A nanobody against a PTS EIIB type-2 domain-containing protein

The surface this nanobody covers is built around an exposed strand, with a loop leading into it and helices on either side carrying charged side chains. It belongs to a PTS EIIB type-2 domain-containing protein from Bacillota. All structures and binding changes described here are computed predictions, not laboratory observations.

Target sequence: MLHIVTICGCGMGSSVILKMNAEKALKDLDIEARLEVSDITTGKGAARTADLVLIGRELAYLVQDIDKPIIQLTSFVNKQEIKDKLREYCEANGIKQKL

Starting nanobody: EVQLVESGGGLVQPGGSLRLSCAASGRTSRILIMAWYRQAPGKGRELVAGIRVSGSTNYADSVKGRFTISRDNAKNTLYLQMNSLRPEDTAVYYCAASRNLFDDDDYGDPSNMDYWGQGTLVTVSS

Folding the sequences together gives this model.
């Protein structure tokens, strides 16, 4: 099971939107994953045990010292961006998914 | 811990060809982007070509149609086929890799790359 940590900045609405859209993308791709939602305060710790980190582009500098793959997102509302980048990661790592 | 080692540089006449190789070792499964950069004397480091883990490529305008980036996943090796070489292609060529799956617009900032090779010199001169 893939362990994914999402890291959001301020604004409680943005973390809910990212969670919802990431869950939808995972379901659409038929990827079995555990999604752990985190913020900038606790997210680095959670990220150290994750397989993959999803983070907003503006916050990516905060995780440069984390030794894990990182997907930068330009928009949390863009479900297609999230889906495409997750597909790209899964194909590279041999993780089965549907079209 | 990822190590990148370039090879294949040398002296070549204008119009000639070279193939650069970059062997990656260590924890390579976390690499999501690889690229070639180059630096001519007195100038900054500039993108030559990049390849995403999906296979999607991005080329600097100055090398489009002449250079081809490719990757052999079984050997963890990045290649740059350089054809129709010109004197202005003379530079130290660097292999680079990143854990960060950034968008193509971000290749222009070399600080987005986590790992760098030592560089290999390409000289194009008659």
């Amino acid at each position: 099971m893939l362990h994914i940590v999402t890291i959001c900045g301020c604004g409680m609405g943005s973390s809910v939107i990212l969670k919802m859209n990431a869950e939808k993308a995972l379901k659409d791709l038929d990827i079995e994953a555990r999604l752990e939602v985190s913020d900038i305060t606790t997210g680095k710790g959670a990220a150290r045990t994750a397989d993959l980190v999803l983070i907003g582009r503006e916050l990516a500098y905060l995780v440069q010292d984390i030794d894990k793959p990182i997907i930068q997102l330009t928009s949390f509302v863009n479900k297609q961006e999230i889906k495409d980048k997750l597909r790209e990661y899964c194909e590279a790592n041999g993780i089965k998914q549907k079209l | 811990e990822v190590q990148l080692v370039e090879s294949g540089g040398g002296l070549v006449q204008p119009g000639g060809s070279l193939r650069l190789s970059c062997a990656a070792s260590g924890r390579t499964s976390r690499i999501l982007i690889m690229a070639w950069y180059r630096q001519a004397p007195g100038k900054g480091r500039e993108l030559v070509a990049g390849i995403r883990v999906s296979g999607s490529t991005n080329y600097a305008d100055s090398v489009k149609g002449r250079f081809t980036i490719s990757r052999d996943n079984a050997k963890n090796t990045l290649y740059l086929q350089m054809n129709s070489l010109r004197p202005e292609d003379t530079a130290v060529y660097y292999c680079a890799a990143s854990r960060n799956l950034f968008d193509d617009d971000d290749y222009g900032d070399p600080s987005n790359m986590d790992y760098w090779g030592q560089g290999t010199l390409v000289t194009v001169s008659s």

Residues are numbered sequentially along each chain, without an antibody numbering scheme. Each candidate makes one substitution in the best design so far, within the binding loops CDR1, CDR2 and CDR3.

Q: Does the L101M variant outperform the starting design in binding the target?

A: No, it is predicted to underperform. In CDR3, L101 forms a backbone hydrogen bond with target I70 and rests against target K85 and E88. Methionine leaves the nanobody without a reliable placement, which suggests that this spot suits a branched, less flexible side chain.

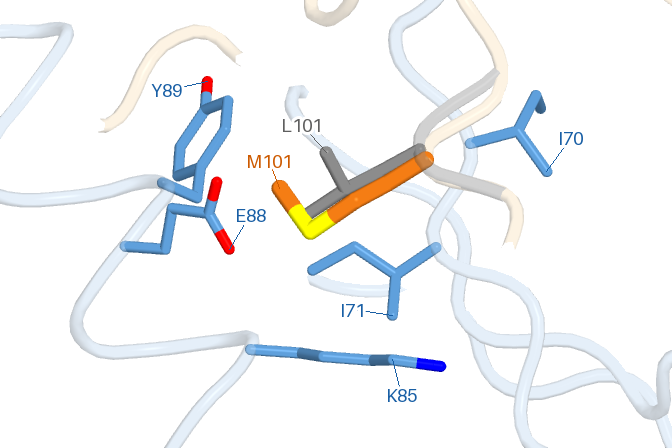
L101M near target I70, K85 and E88, with the old side chain in gray, the new one in orange and target residues in blue. The close-ups each come from a single predicted structure, whose polar contacts are dashed; a bond that most other predictions lack is treated as absent in the text.

Q: Could F102H boost the nanobody's affinity for the target?

A: No, it is expected to reduce binding. F102 in CDR3 only grazes target Q72, yet with histidine the modelled complex becomes uncertain. So slight a contact does not explain the loss, although the phenyl ring may help shape the loop.

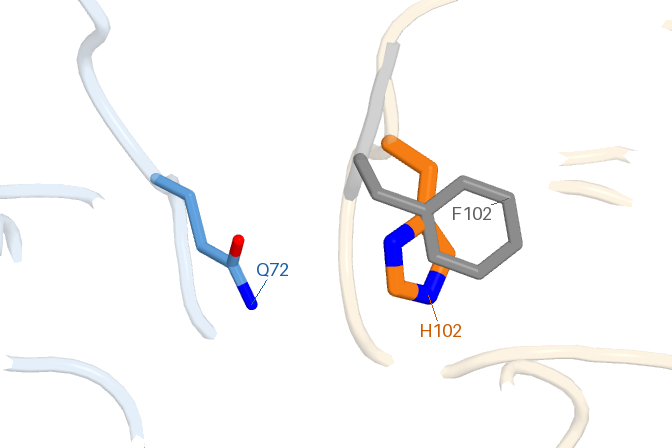
F102H beside target Q72.

Q: Does L32K strengthen the nanobody's hold on the target?

A: No, predicted binding gets weaker. L32 in CDR1 lies against target P69 and Y89, and the lysine variant finds no convincing way to dock. A charged group is probably a poor substitute for leucine beside these two largely nonpolar rings.

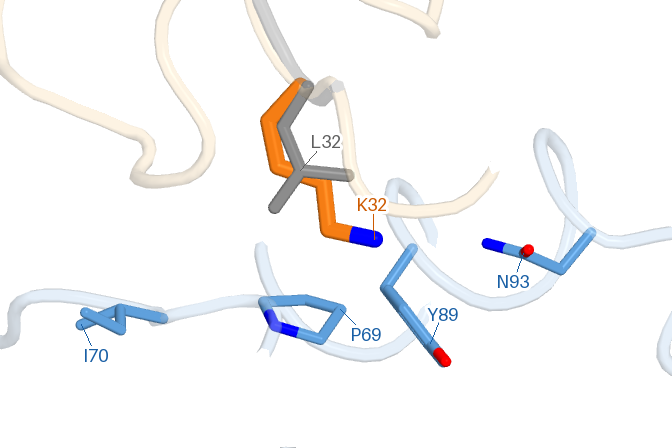
L32K laid onto the earlier design's pose, near target P69 and Y89.

Q: Does F102D weaken or strengthen binding?

A: It weakens predicted binding. The ring that brushed target Q72 gives way to a small, charged side chain, and the binding geometry becomes unclear. Both polar replacements at this position lose ground, which fits a structural role for phenylalanine.

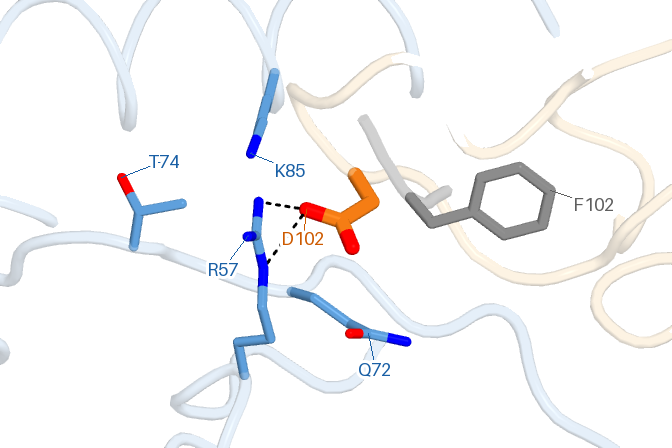
F102D with target R57, Q72, T74 and K85.

Q: Is the D103Y variant a better binder than the starting design?

A: No, it is computed to be a worse one. D103 in CDR3 makes salt bridges to target R57 and K85, despite sitting near the like-charged target E81. Tyrosine yields no dependable pose, so giving up those attractions probably costs more than relieving the repulsion gains.

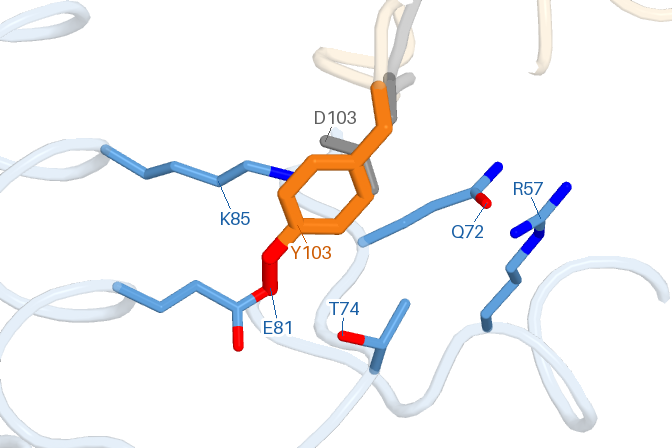
D103Y among target R57, E81 and K85.

Q: Could D106Q raise affinity for the target?

A: Yes, it is predicted to boost binding, and this becomes the best design so far. D106 in CDR3 formed a salt bridge with target R57. Glutamine instead leans on that arginine and hydrogen bonds to target Q72, while the nanobody's D105 takes over the salt bridge. The loop seems to gain a polar contact without sacrificing a charge pair.

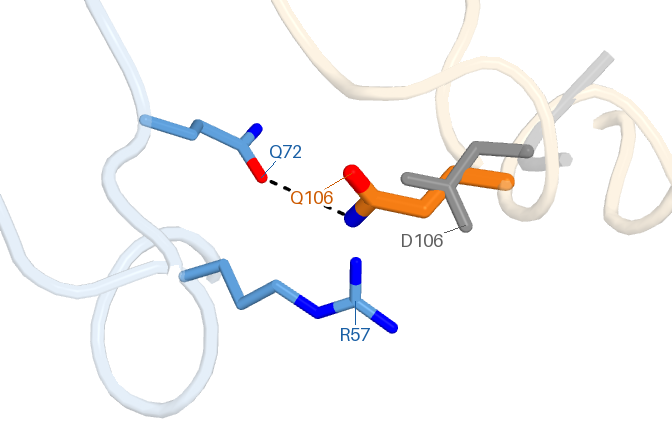
D106Q with target R57 and Q72.

Q: Does R52F tighten the nanobody's grip?

A: No, modelled binding gets much weaker. R52 in CDR2 pairs with the negative charge of E88 on a target helix. Phenylalanine cannot make that salt bridge, a likely reason why the variant has no well-defined position on the target.

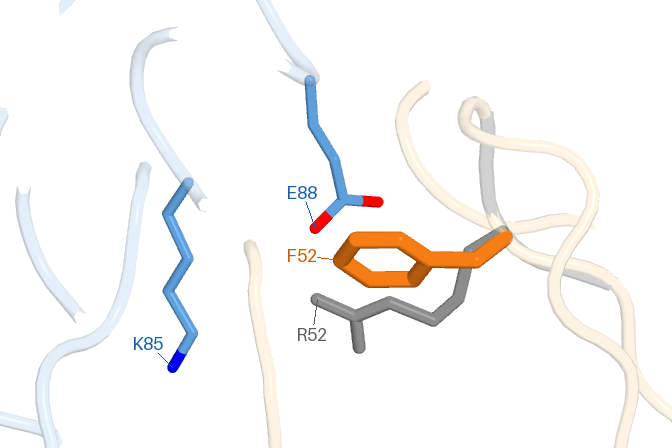
R52F laid onto the earlier design's pose, near target K85 and E88.

Q: Is binding weaker or stronger with Y115F?

A: It is predicted to be stronger, so Y115F is carried forward with D106Q. Y115 in CDR3 hardly reached target D67, and phenylalanine makes no lasting target contact. Elsewhere, nanobody L32 settles against target P69 again and nanobody R99 gains a hydrogen bond to target Q64. The benefit of removing the hydroxyl therefore looks indirect.

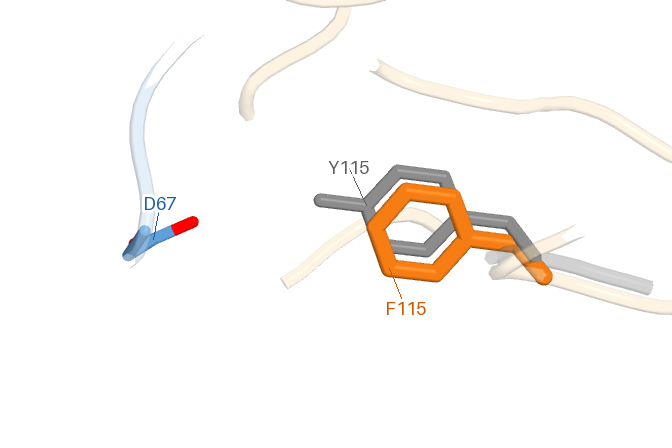
Y115F and target D67.

Q: Does the D103P variant outperform the best design so far?

A: No, it is predicted to fall far behind. Proline removes the charge that engaged target R57 and K85, and no trustworthy complex emerges. It may also distort CDR3, but the lost charge is what it shares with the earlier tyrosine variant.

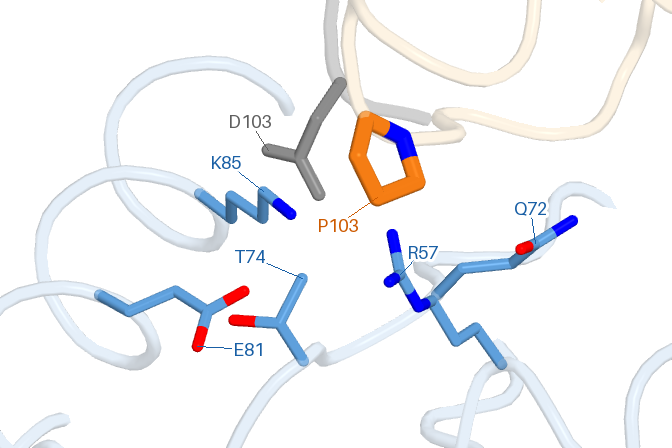
D103P among target R57, E81 and K85.

Q: Could R30S improve affinity?

A: No, it is expected to reduce binding sharply. R30 in CDR1 lies along target D67 and P69 and forms a salt bridge with the aspartate. Serine keeps only the proline contact, and nanobody R99 loses a hydrogen bond to target Q64. A small polar side chain appears to cover too little of this loop.

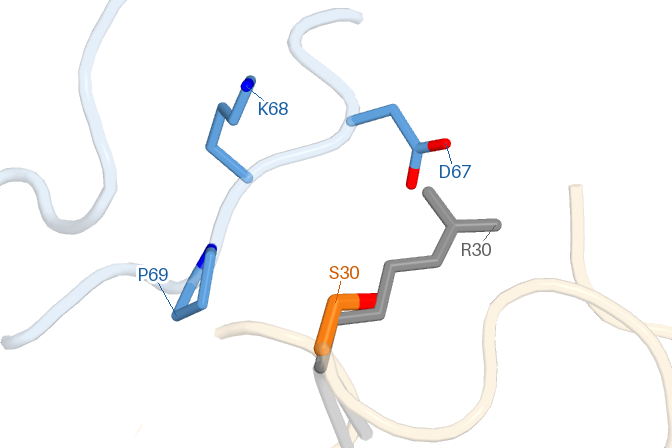
R30S beside target D67, K68 and P69.

Q: Does L101Q strengthen the hold on the target?

A: No, computed binding gets far weaker. In the best design so far, L101 pairs its backbone with target I70 and Q72 and nestles against target I71, K85 and E88. With glutamine the pose is unresolved. Its polar amide probably suits neither the isoleucine nor the hydrocarbon stems of the charged residues.

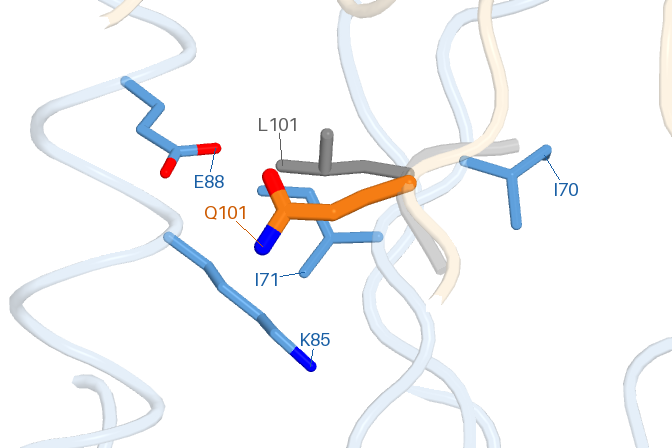
L101Q with target I70, I71, K85 and E88.

Q: Does S54K weaken or strengthen binding?

A: It weakens binding in the prediction. S54 in CDR2 both touches and hydrogen bonds to target E88. Lysine stays in contact but loses the hydrogen bond and forms no salt bridge in return. An opposite charge nearby is apparently worth less than a well-placed hydroxyl.

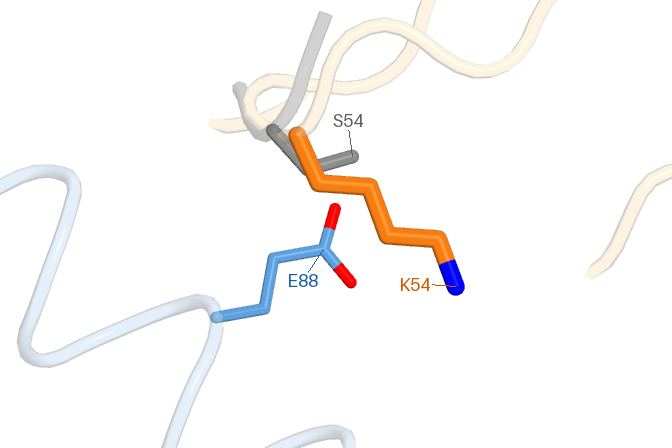
S54K beside target E88.

Q: Does L101M, now combined with D106Q and Y115F, outperform the best design so far?

A: No, it is predicted to underperform by a wide margin. Methionine keeps leucine's backbone bonds and packing and even reaches target Y89, while nanobody R99 loses a hydrogen bond to target Q64. These changes hardly explain so large a drop, but they show that extra contact need not mean a better design.

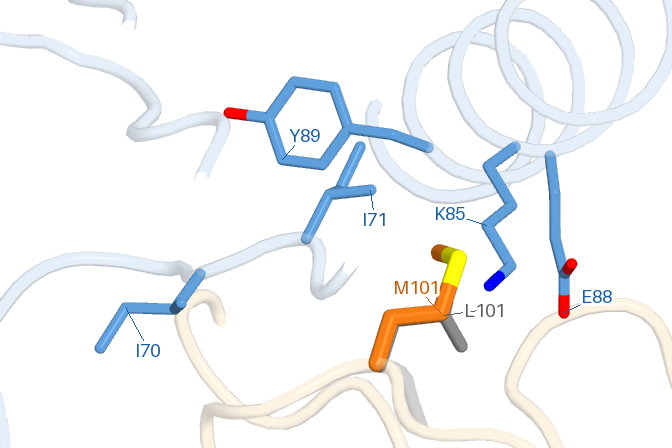
L101M with target I71, K85, E88 and Y89.

Q: Could N100L boost affinity?

A: No, predicted binding stays level, and asparagine is kept. N100 in CDR3 touches target I70 and Q72 and hydrogen bonds to the latter, whereas leucine sits against target A60 and I70. Nanobody D103 picks up a hydrogen bond to target Q72 as nanobody R99 loses one to target Q64. The gains and losses may simply cancel.

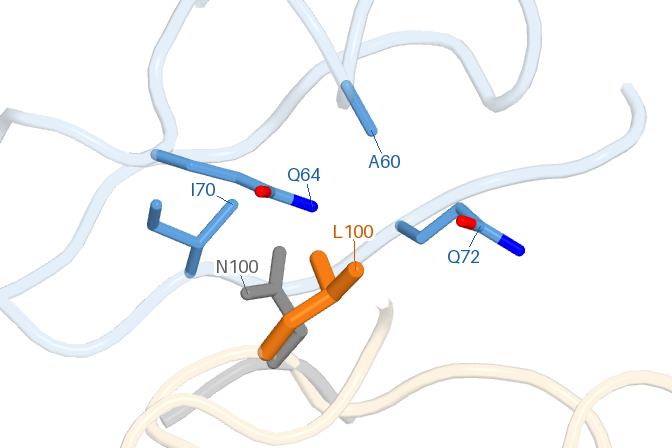
N100L among target A60, Q64, I70 and Q72.

Q: Does Q106D give the nanobody a firmer hold?

A: No, modelled binding gets much weaker. Q106 hydrogen bonds to target R57 and Q72, and restoring the original aspartate leaves the docking in doubt. This supports the view that a neutral amide serves better here than another acid in an already acidic loop.

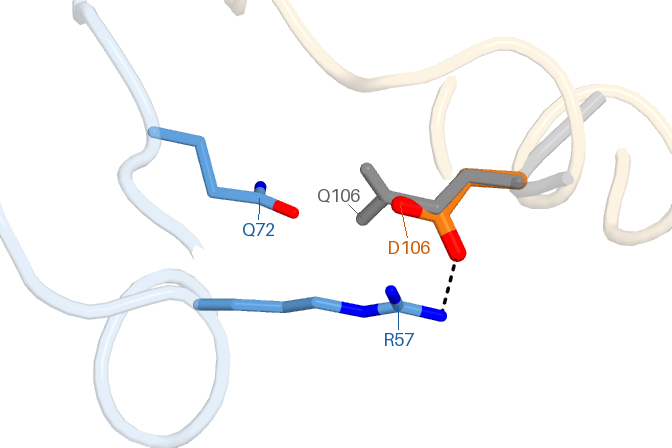
Q106D with target R57 and Q72.

Q: Is binding weaker or stronger with R30I?

A: Neither, as predicted binding holds steady, and arginine stays. Like serine, isoleucine touches target P69 but gives up target D67, and nanobody R99 loses a hydrogen bond to target Q64. This time R99 gains one to the backbone of target V63. That bond or isoleucine's greater bulk may compensate, so the salt bridge itself seems dispensable.

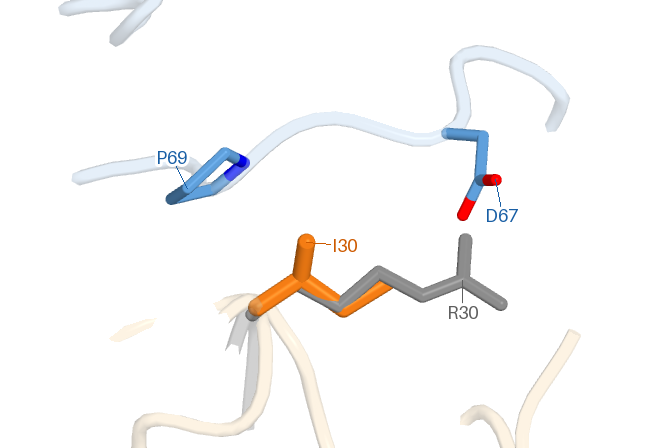
R30I beside target D67 and P69.

Q: Does the V53P variant outperform the best design so far?

A: Yes, it is predicted to bind far better, and V53P joins D106Q and Y115F. Proline in CDR2 meets target E88 and A92 just as valine did. Nanobody framework residue N73 gains a hydrogen bond to the backbone of target E91, while nanobody R30 and N100 lose their packing against target P69 and Q72, respectively. Proline may stiffen CDR2 in a shape that fits the helix.

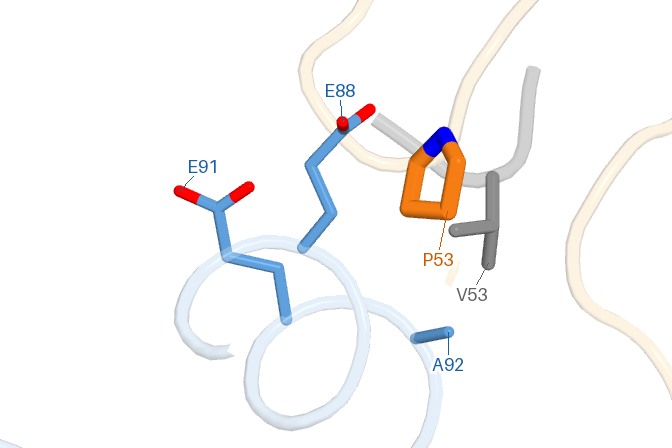
V53P with target E88, E91 and A92.

Q: Could S29T increase affinity?

A: No, binding is expected to stay level, so serine remains. Either residue at this CDR1 position only skims target P69 and N93, leaving the added methyl group little to work with. Nanobody R99 gains a hydrogen bond to the backbone of target K68 without evident benefit.

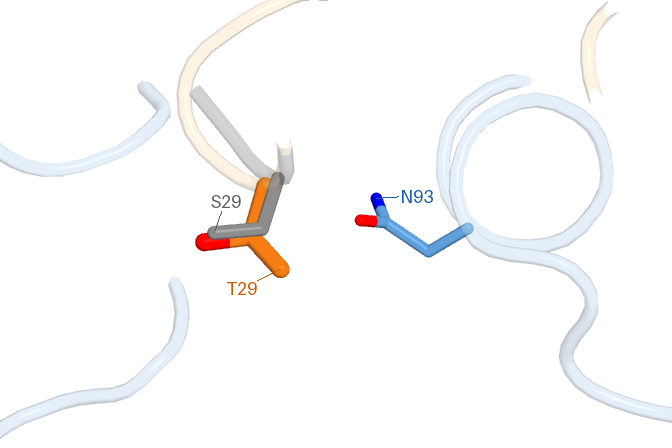
S29T near target N93.

Q: Does R99F strengthen the nanobody's grip?

A: No, predicted binding gets far weaker. Phenylalanine preserves this CDR3 position's backbone bond to target I70 and its contact with target D67 and K68, but loses arginine's hydrogen bonds to target Q64 and I66. Nanobody N73 and N100 also lose hydrogen bonds and R52 loses packing, although CDR1 gains some. Arginine's bulk seems easier to replace than its hydrogen-bonding tip.

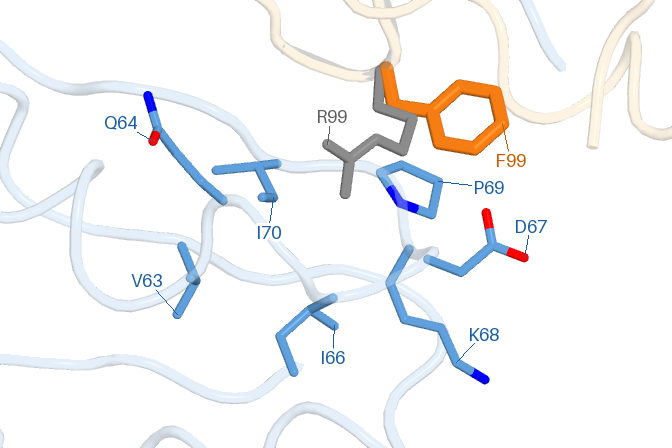
R99F with target Q64, I66, D67, K68 and I70.

The best design overall carries V53P, D106Q and Y115F. It is predicted to bind far better than the start, with a confidently modelled interface.

Final nanobody: EVQLVESGGGLVQPGGSLRLSCAASGRTSRILIMAWYRQAPGKGRELVAGIRPSGSTNYADSVKGRFTISRDNAKNTLYLQMNSLRPEDTAVYYCAASRNLFDDDQYGDPSNMDFWGQGTLVTVSS

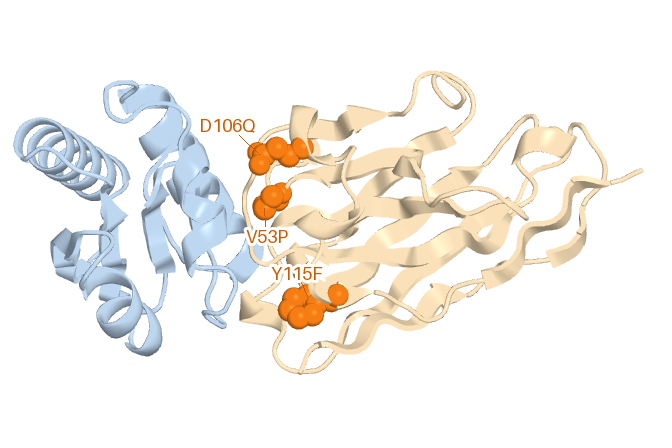
The whole final complex, with the target in pale blue, the nanobody in pale orange and side chains that differ from the start as orange spheres.

The predictions favor a binder whose CDR3 pairs its backbone with the target strand at I70 and Q72. On the nanobody, that means arginine at 99 to hydrogen bond with the preceding target loop, and leucine at 101 to fit between strand and helix. Aspartates at 103 and 105 meet the target's positive charges, while 106 does better as a neutral glutamine. Phenylalanine is preferred at 102 and 115, probably for indirect reasons.

Around target E88, the favored CDR2 offers a positive charge at 52, a rigid proline at 53 and a small hydroxyl at 54. CDR1 does best with nonpolar leucine at 32 and a sizeable residue, arginine or isoleucine, at 30. Positions 29 and 100 allow some variation. The predictions argue against removing the charges at 52, 99 or 103, placing lysine at 32 or 54, shrinking 30 to serine, making 102 polar, or replacing leucine at 101, even with something as similar as methionine.